The starting design is a nanobody that lays its CDR3 along a strand of a DUF4189 domain-containing protein from Pseudomonadota, with CDR2 alongside.

Target: MFRFLFLFYIFISISYGSDQKGNTFIQQLLEWNIDYKKLDKFKSGAGCMPKNKSKYEALGLSYNLADINYAKKIALQGCEQMKKKNKILNECNCEIIFINNHFVTKE

Starting nanobody: QVQLVESGGGPVEAGGSLRLSCAASGRTFSIQSMAWFRQAPGKEREFLSVLFLGLEGVSIADSVKGRFTMSRDPAKITVYLQMNGLKPEDTAVYYCAALRGPPGSIYLGLRGFDDWGQGTQVTVSS

Computed backbone of the complex, before any changes:
């Protein structure tokens, strides 16, 4: 039992360190019963995670659109709308998290 | 403009069932999701369920999972809340709400729904 948990911990740490924001986005959508990876493209996801939090507090996504640049725009607009509605305008900035099924590392 | 009209509330005995309906009219093209909430006297409004009109999935709050289900009419913008095994603590005004957005968008949150119905009273007697 403990040996299994130890190996599982190592796997989580390695994966978590490279795409933590991507995994959080996917898991939060699953809480809404949305499987992002199965949505039709072109699609994008955007979110706003306050620096003292481990969850996105505003999320927007787009799917089944004809153009990837438009899909990104719609996802960002949704995130910004949800920031305003949740009254967290100054707690984080909206960022693109996924372009289609590709996790975007922030640079 | 979107107008939402709830119906199907009323008195019911504990253990009974009710089916609430919410019919949307007006600029229904702009609706991306529809949700059910309830508010008991002196309590904050509670989220119950949401259905995203462009997807097949429904999200249901843990507090009512297994007893309440949400569905839609495939032919029109009408959603339903099936409530089974009703208890006195389910007594509340039940509200339908809609969130607007452009086609192909999904906005996620428990706050900021754009349009609300007047509500329908559900009263569960013991």
């Amino acid at each position: 039992m403990f040996r299994f948990l130890f190996l599982f911990y190592i796997f989580i740490s390695i994966s978590y360190g490279s795409d933590q924001k991507g995994n959080t986005f996917i898991q939060q959508l699953l809480e809404w019963n949305i499987d992002y990876k199965k949505l039709d493209k072109f699609k994008s996801g955007a979110g706003c995670m306050p620096k003292n939090k481990s969850k996105y507090e505003a999320l927007g996504l787009s799917y089944n659109l004809a153009d990837i640049n438009y899909a990104k725009k719609i996802a960002l607009q949704g995130c910004e709308q949800m920031k305003k509605k949740n009254k967290i305008l100054n707690e984080c900035n909206c960022e693109i998290i996924f372009i289609n099924n590709h996790f975007v590392t922030k640079e | 403009q979107v107008q939402l009209v709830e119906s199907g509330g009323g008195p019911v005995e504990a253990g009974g069932s009710l089916r609430l309906s919410c019919a949307a009219s007006g600029r229904t093209f702009s609706i991306q999701s529809m949700a059910w909430f309830r508010q008991a006297p002196g309590k904050e409004r509670e989220f119950l369920s949401v259905l995203f009109l462009g997807l097949e999935g429904v999200s249901i709050a843990d507090s009512v999972k297994g007893r309440f289900t949400m569905s839609r009419d495939p032919a029109k913008i009408t959603v339903y809340l099936q409530m089974n095994g009703l208890k006195p603590e389910d007594t509340a005004v039940y509200y339908c709400a809609a969130l607007r957005g452009p086609p192909g968008s999904i906005y996620l949150g428990l706050r900021g729904f754009d349009d609300w119905g007047q509500g329908t009273q559900v009263t569960v007697s013991s």

Numbering runs sequentially along each chain and follows no antibody scheme. Binder Gly104, Ile106 and Leu108 form backbone hydrogen bonds with target Tyr63, Leu61 and Leu59. CDR2 covers target Trp32 and Ile34, while binder Tyr107 and Asp114 meet the target helix carrying Met82 and Lys85. All structures and binding changes here come from computational prediction, and none is measured.

## Variant 1: I106A

Binder Ile106 sits among target Ile34, Leu61 and Tyr63. The predicted effect of I106A on affinity is detrimental. Alanine keeps its backbone bond and packing with Leu61 but loses the other two partners, and neighbouring contacts loosen. This hydrophobic patch probably needs more than a methyl group, so the starting design remains the reference, the best design so far.

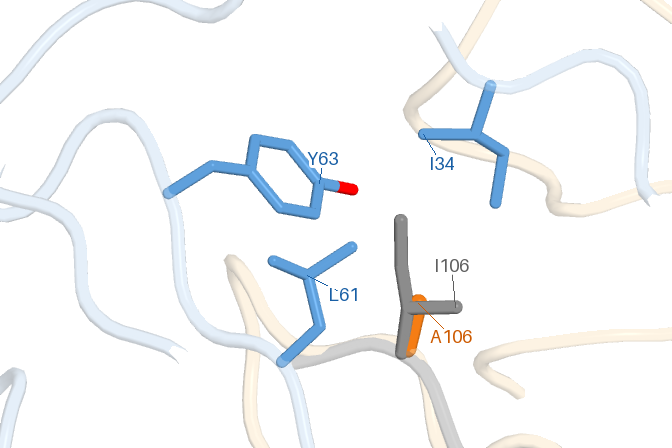
I106A, with the old side chain gray, the new one orange, and target Ile34, Leu61 and Tyr63 blue. Here and below, any dashes link polar atoms that lie close in one sampled model; the text goes by what most predictions agree on, which may be fewer bonds.

## Variant 2: L55A, Y107F, G109A

Binder Leu55 touches target Ile34, Leu39 and Tyr63, Tyr107 lies on target Gly78, Gln81 and Met82, and Gly109 grazes the surface. These substitutions are expected to lower binding sharply. Ala55 retains only Ile34 and Phe107 only Gly78. Ala109 reaches target Lys85, but binder Leu108 loses its strand hydrogen bond. The lost packing and pairing plausibly outweigh the gains.

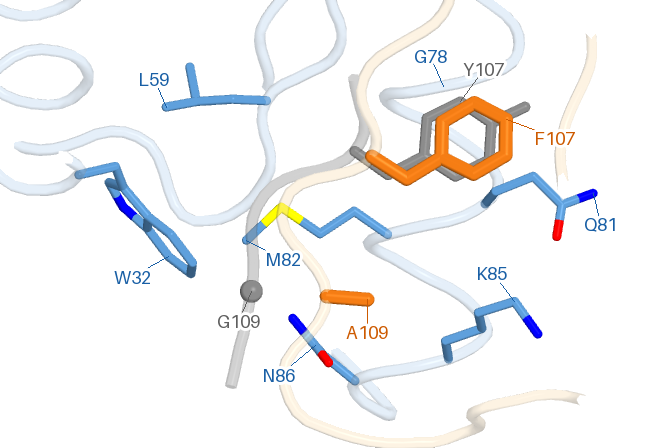
Y107F and G109A beside target Gly78, Gln81, Met82 and Lys85.

## Variant 3: G104N

Binder Gly104 holds target Tyr63 through the backbone alone. Against the reference, G104N is modelled to bind tighter. Asparagine keeps that pairing, adds a hydrogen bond to the Tyr63 backbone and rests against target Tyr63 and Leu65. A small polar side chain seems to suit the end of this strand, and the variant becomes the reference.

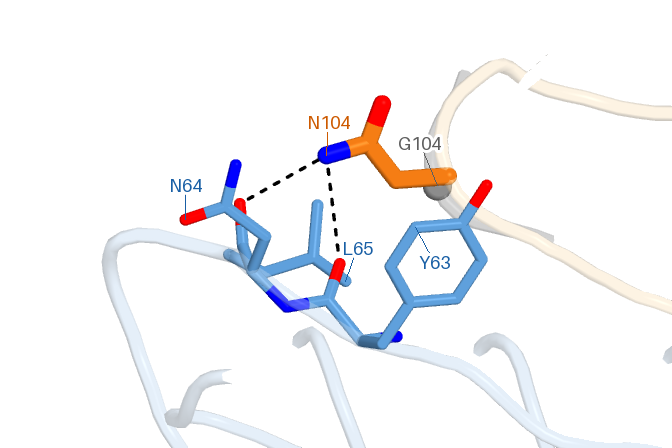
G104N with target Tyr63, Asn64 and Leu65.

## Variant 4: G54V

The backbone of binder Gly54 hydrogen-bonds to target Tyr63. The computed interface for G54V is likely worse than the reference's. Valine loses the bond and only brushes Tyr63, perhaps because a branched residue disfavours the backbone shape that glycine allows. Gly54 stays.

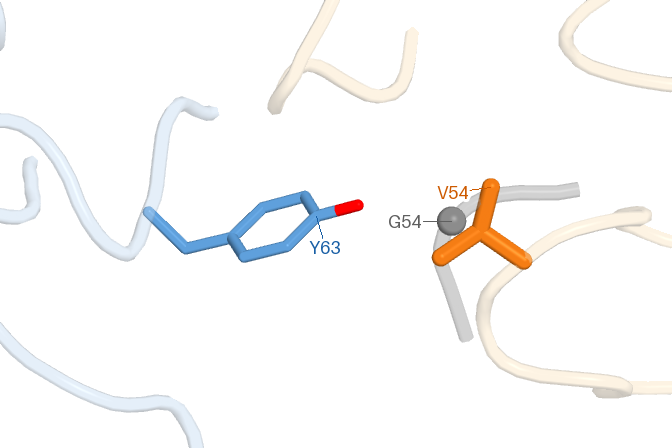
G54V next to target Tyr63.

## Variant 5: G57A, G109R, R111Y

Binder Gly57 grazes target Asn33, Gly109 skims target Glu57, Met82 and Asn86, and the Arg111 backbone bonds to that same Asn86. The predicted outcome is a large loss of engagement. Ala57 changes little, while neither Arg109 nor Tyr111 holds a stable contact. That suggests trouble in CDR3, though neither substitution is tested alone.

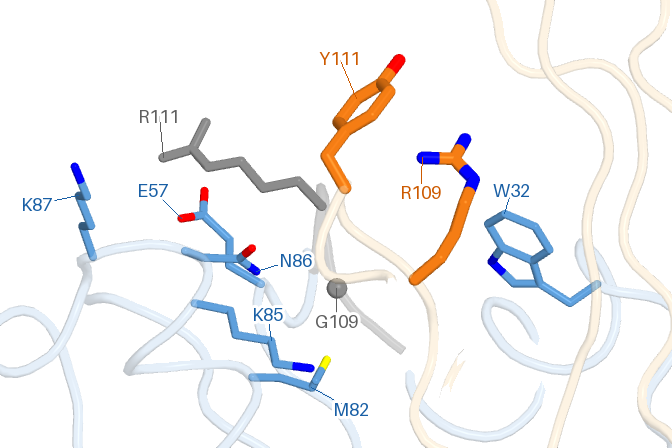
R111Y and G109R near target Glu57, Met82 and Asn86.

## Variant 6: G109T, L110R, R111G

Binder Gly109 makes only glancing contacts, while the backbones of Leu110 and Arg111 bond to target Asn86. The expected effect on affinity is beneficial. Thr109 packs against target Met82 and bonds to Asn86, Arg110 lies on target Trp32, and Gly111 makes no lasting contact. Binder Leu99 and Tyr107 also gain helix contacts.

Threonine's methyl and hydroxyl look well matched to a methionine beside an asparagine, but the credit belongs to the set. All three enter the reference.

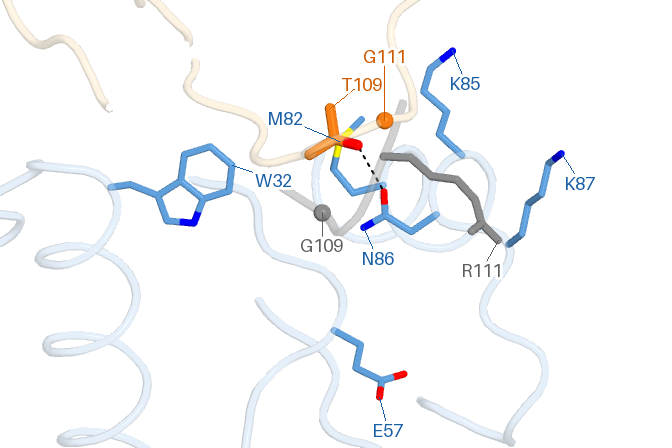
G109T and R111G with target Met82, Lys85 and Asn86.

## Variant 7: F52Y, I106Y, G112V

Binder Phe52 covers target Trp32 and Ile34, Ile106 fills the adjoining hydrophobic patch, and Gly112 grazes target Lys85. These substitutions are predicted to lower binding greatly. No reliable pose emerges, so contacts cannot explain the loss. Added bulk and hydroxyl groups in a snug, nonpolar region are one possibility.

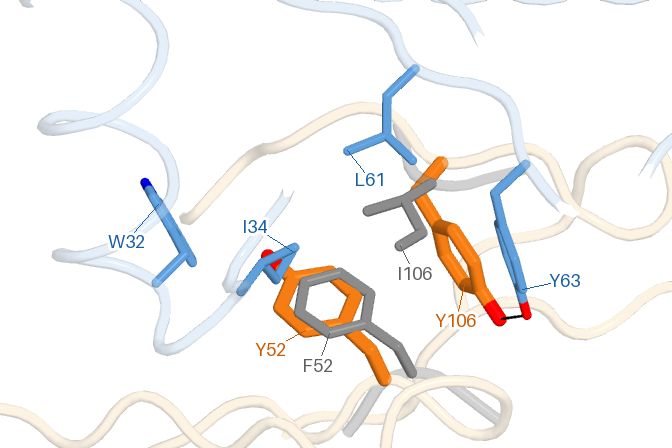
I106Y and F52Y with target Trp32, Ile34, Leu61 and Tyr63.

## Variant 8: L99I, S105I, D114W

Binder Leu99 touches target Met82 and Lys85, Ser105 skims the target strand, and Asp114 forms a salt bridge with Lys85. This variant is modelled to bind far more weakly than the reference, and its placement is uncertain. Tryptophan cannot make the salt bridge, which may contribute, but the other substitutions could matter as much.

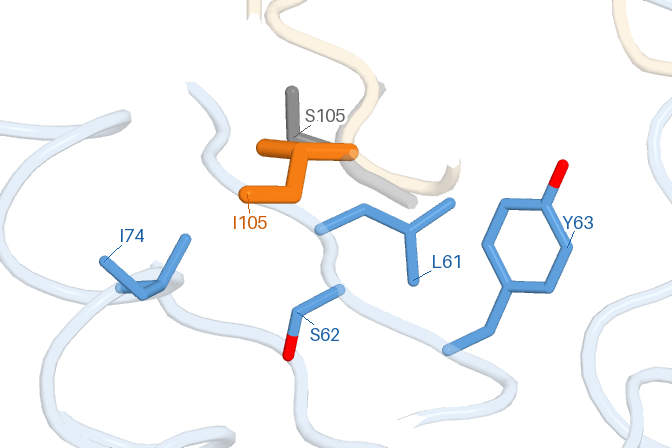
S105I beside target Leu61, Ser62, Tyr63 and Ile74.

## Variant 9: P102W, I106F, T109V

Binder Pro102 rests on target Ile74, Ile106 on target Ile34, Leu61 and Tyr63, and Thr109 spans target Met82 and Asn86. The computed interface is likely much worse than the reference's. Trp102 finds no stable partner, Phe106 loses Tyr63, and Val109 touches target Lys85 instead. Binder Tyr107 also lets go of Ile74. Valine's lack of a hydroxyl and a poor fit of the larger rings may both contribute.

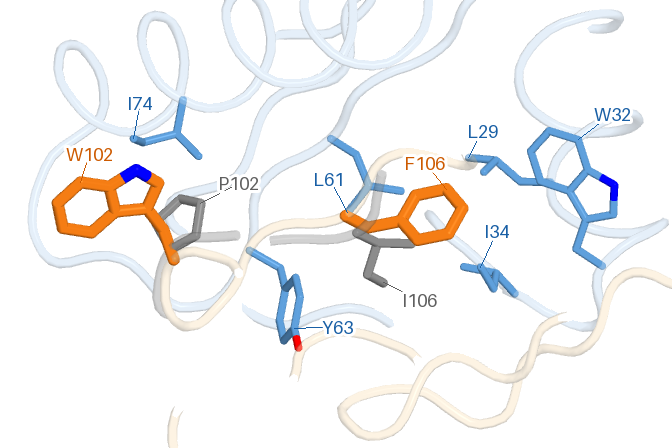
I106F and P102W with target Ile34, Leu61, Tyr63 and Ile74.

## Variant 10: P102H, N104G, T109G

Binder Pro102 contacts target Ile74, Asn104 engages target Tyr63 through Leu65, and Thr109 holds target Met82 and Asn86. The predicted outcome is a large loss. His102 keeps Ile74 and adds a hydrogen bond to target Tyr70, but Gly104 retains only its backbone pairing and Gly109 hardly reaches the helix. Stripping those two side chains probably costs more than histidine adds.

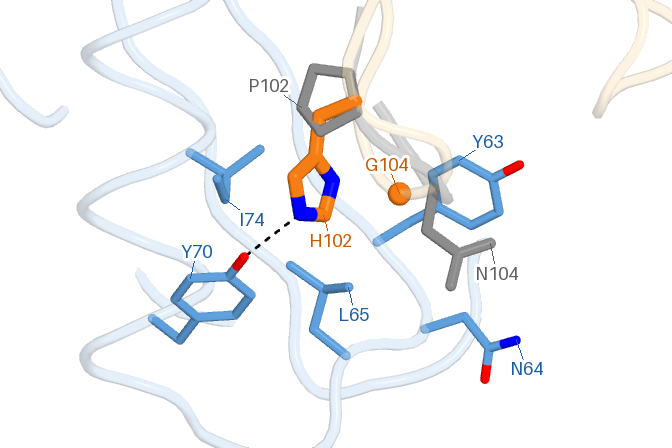
N104G and P102H near target Tyr63, Leu65, Tyr70 and Ile74.

## Variant 11: F52D, N104L, S105Q

Binder Phe52 lies against target Trp32 and Ile34, Asn104 packs and bonds around target Tyr63, and Ser105 lightly touches the strand. The expected effect on affinity is strongly detrimental. There is no dependable pose to interpret, although putting a charge against hydrophobic residues and removing asparagine's amide are both plausible costs.

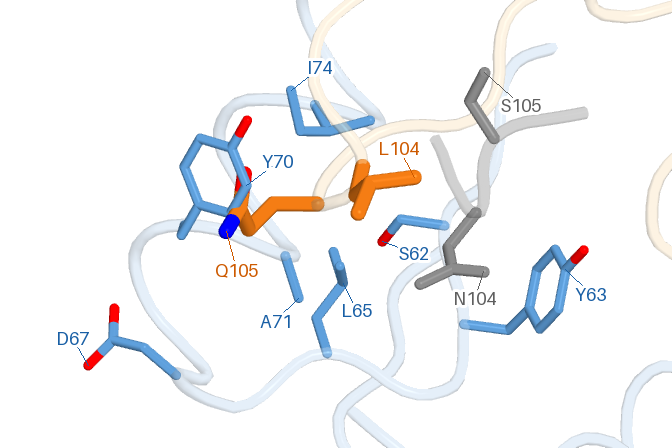
N104L and S105Q laid onto the reference pose, near target Ser62, Tyr63, Leu65 and Ile74.

## Variant 12: S59E, Y107R, L108R

Binder Ser59 touches target Trp32, Tyr107 lies along the helix and bonds to the backbone of target Ile74, and Leu108 nestles among target Leu29, Trp32 and Leu59. These substitutions are predicted to lower binding severely. The nanobody cannot be placed with confidence. One likely difficulty is burying three new charges against largely nonpolar surfaces.

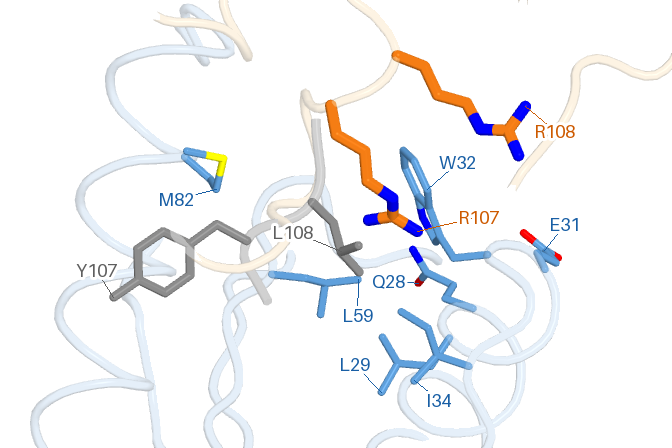
Y107R and L108R laid onto the reference pose, with target Leu29, Trp32, Leu59 and Met82.

## Variant 13: Q32R, G57I, G101A

Binder Gln32, Gly57 and Gly101 have no persistent target contacts in the reference. The variant is modelled to bind tighter. Ile57 now packs against target Asn33 and Ile34, while Arg32 and Ala101 remain without partners. Binder Gly54 loses its bond to target Tyr63, and Leu55 its contact with target Leu39. The new packing may more than repay those losses, though G57I is not tested alone. All three substitutions carry forward.

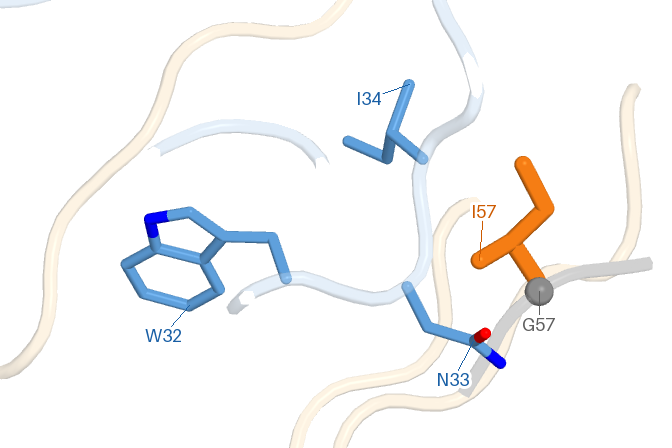
G57I beside target Trp32, Asn33 and Ile34.

## Variant 14: V50I, I106M, T109S

Binder Val50 touches target Trp32, Ile106 packs and pairs at target Leu61, and Thr109 holds target Met82 and Asn86. The computed interface is likely far worse than the reference's. The pose shifts, Ile50 and Ser109 disengage, and Met106 keeps some packing but loses target Tyr63 and its backbone bond. Even conservative substitutions, taken together, seem to upset this close fit.

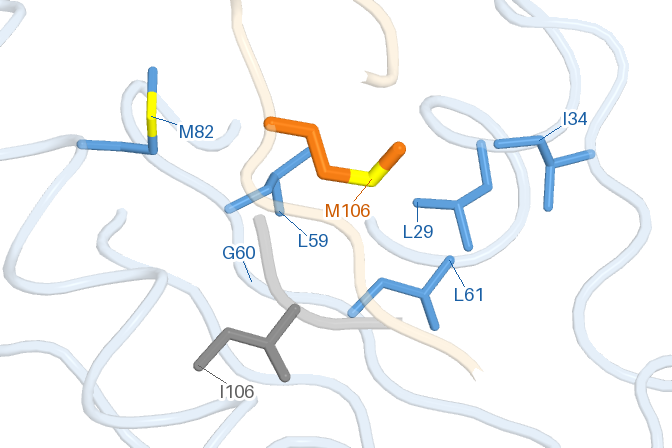
I106M with the old binder laid onto the new pose, near target Ile34, Leu59 and Leu61.

## Variant 15: L53N, N104K, L108I

Binder Leu53 grazes target Tyr63, Asn104 contacts target Tyr63 and Leu65, and Leu108 packs and pairs at target Leu59. The predicted outcome is a large loss of engagement. Without a trustworthy pose the cause stays open, though isoleucine's branching near the backbone may fit poorly where leucine sits.

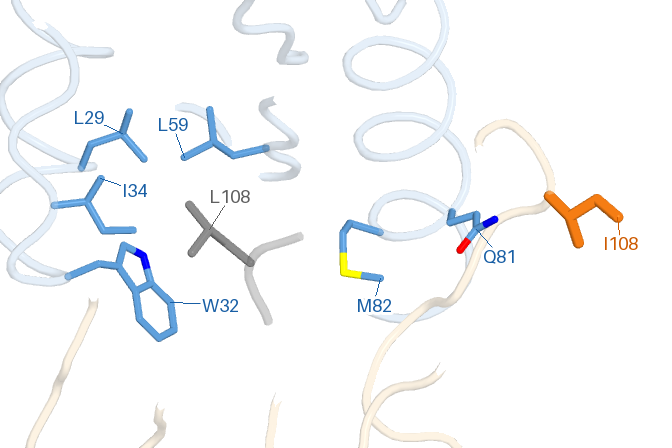
L108I laid onto the reference pose, among target Leu29, Trp32 and Leu59.

## Variant 16: V58P, L99V, N104Y

The backbone of binder Val58 bonds to target Asn33, Leu99 touches target Met82, and Asn104 sits on target Tyr63 and Leu65. The expected effect on affinity is strongly detrimental. Pro58 keeps its bond, and Tyr104 keeps its contacts and adds target Asn64. However, Val99 falls short of the helix and binder Ile57 loses target Ile34. These modest changes do not fully explain so large a drop.

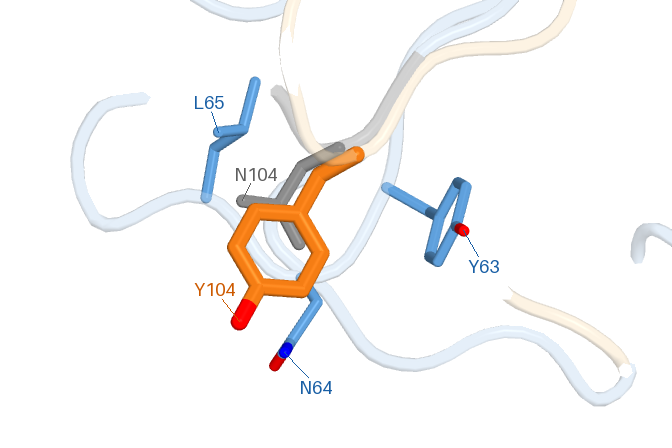
N104Y with target Tyr63, Asn64 and Leu65.

## What the predictions favor

The best design is variant 13, which carries Q32R, G57I, G101A, G104N, G109T, L110R and R111G. Its interface is confidently modelled, and its predicted binding is far better than the starting design's.

Final nanobody: QVQLVESGGGPVEAGGSLRLSCAASGRTFSIRSMAWFRQAPGKEREFLSVLFLGLEIVSIADSVKGRFTMSRDPAKITVYLQMNGLKPEDTAVYYCAALRAPPNSIYLTRGGFDDWGQGTQVTVSS

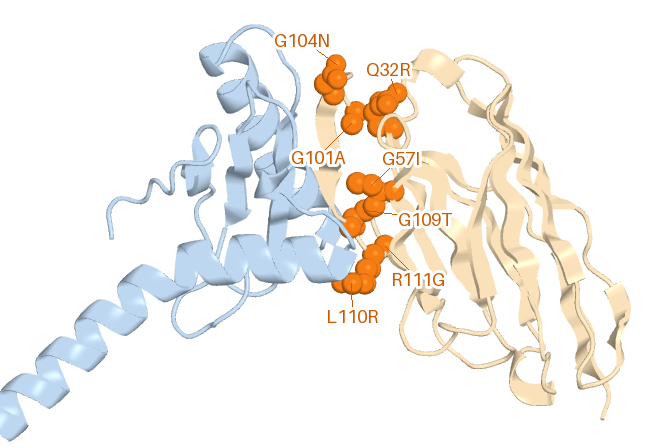
The final complex, with the target pale blue, the binder pale orange and the side chains that differ from the start as orange spheres.

The predictions favor a CDR3 that pairs with the target strand through binder positions 104, 106 and 108, carrying asparagine, isoleucine and leucine. Single substitutions support Asn104 over glycine, Ile106 over alanine and Gly54 over valine. The other preferences are inferred from contacts and grouped changes.

Against the target helix, the favored binder offers nonpolar Leu99 and Pro102, side chains that both pack and hydrogen-bond at Tyr107 and Thr109, and acidic Asp114 for target Lys85. Around target Trp32 and Ile34, it supplies hydrophobic Val50, Phe52 and Ile57. The combinations to avoid are those that put charges at binder positions 52, 107 or 108, reshape Ile106, or give up Asn104 or Thr109.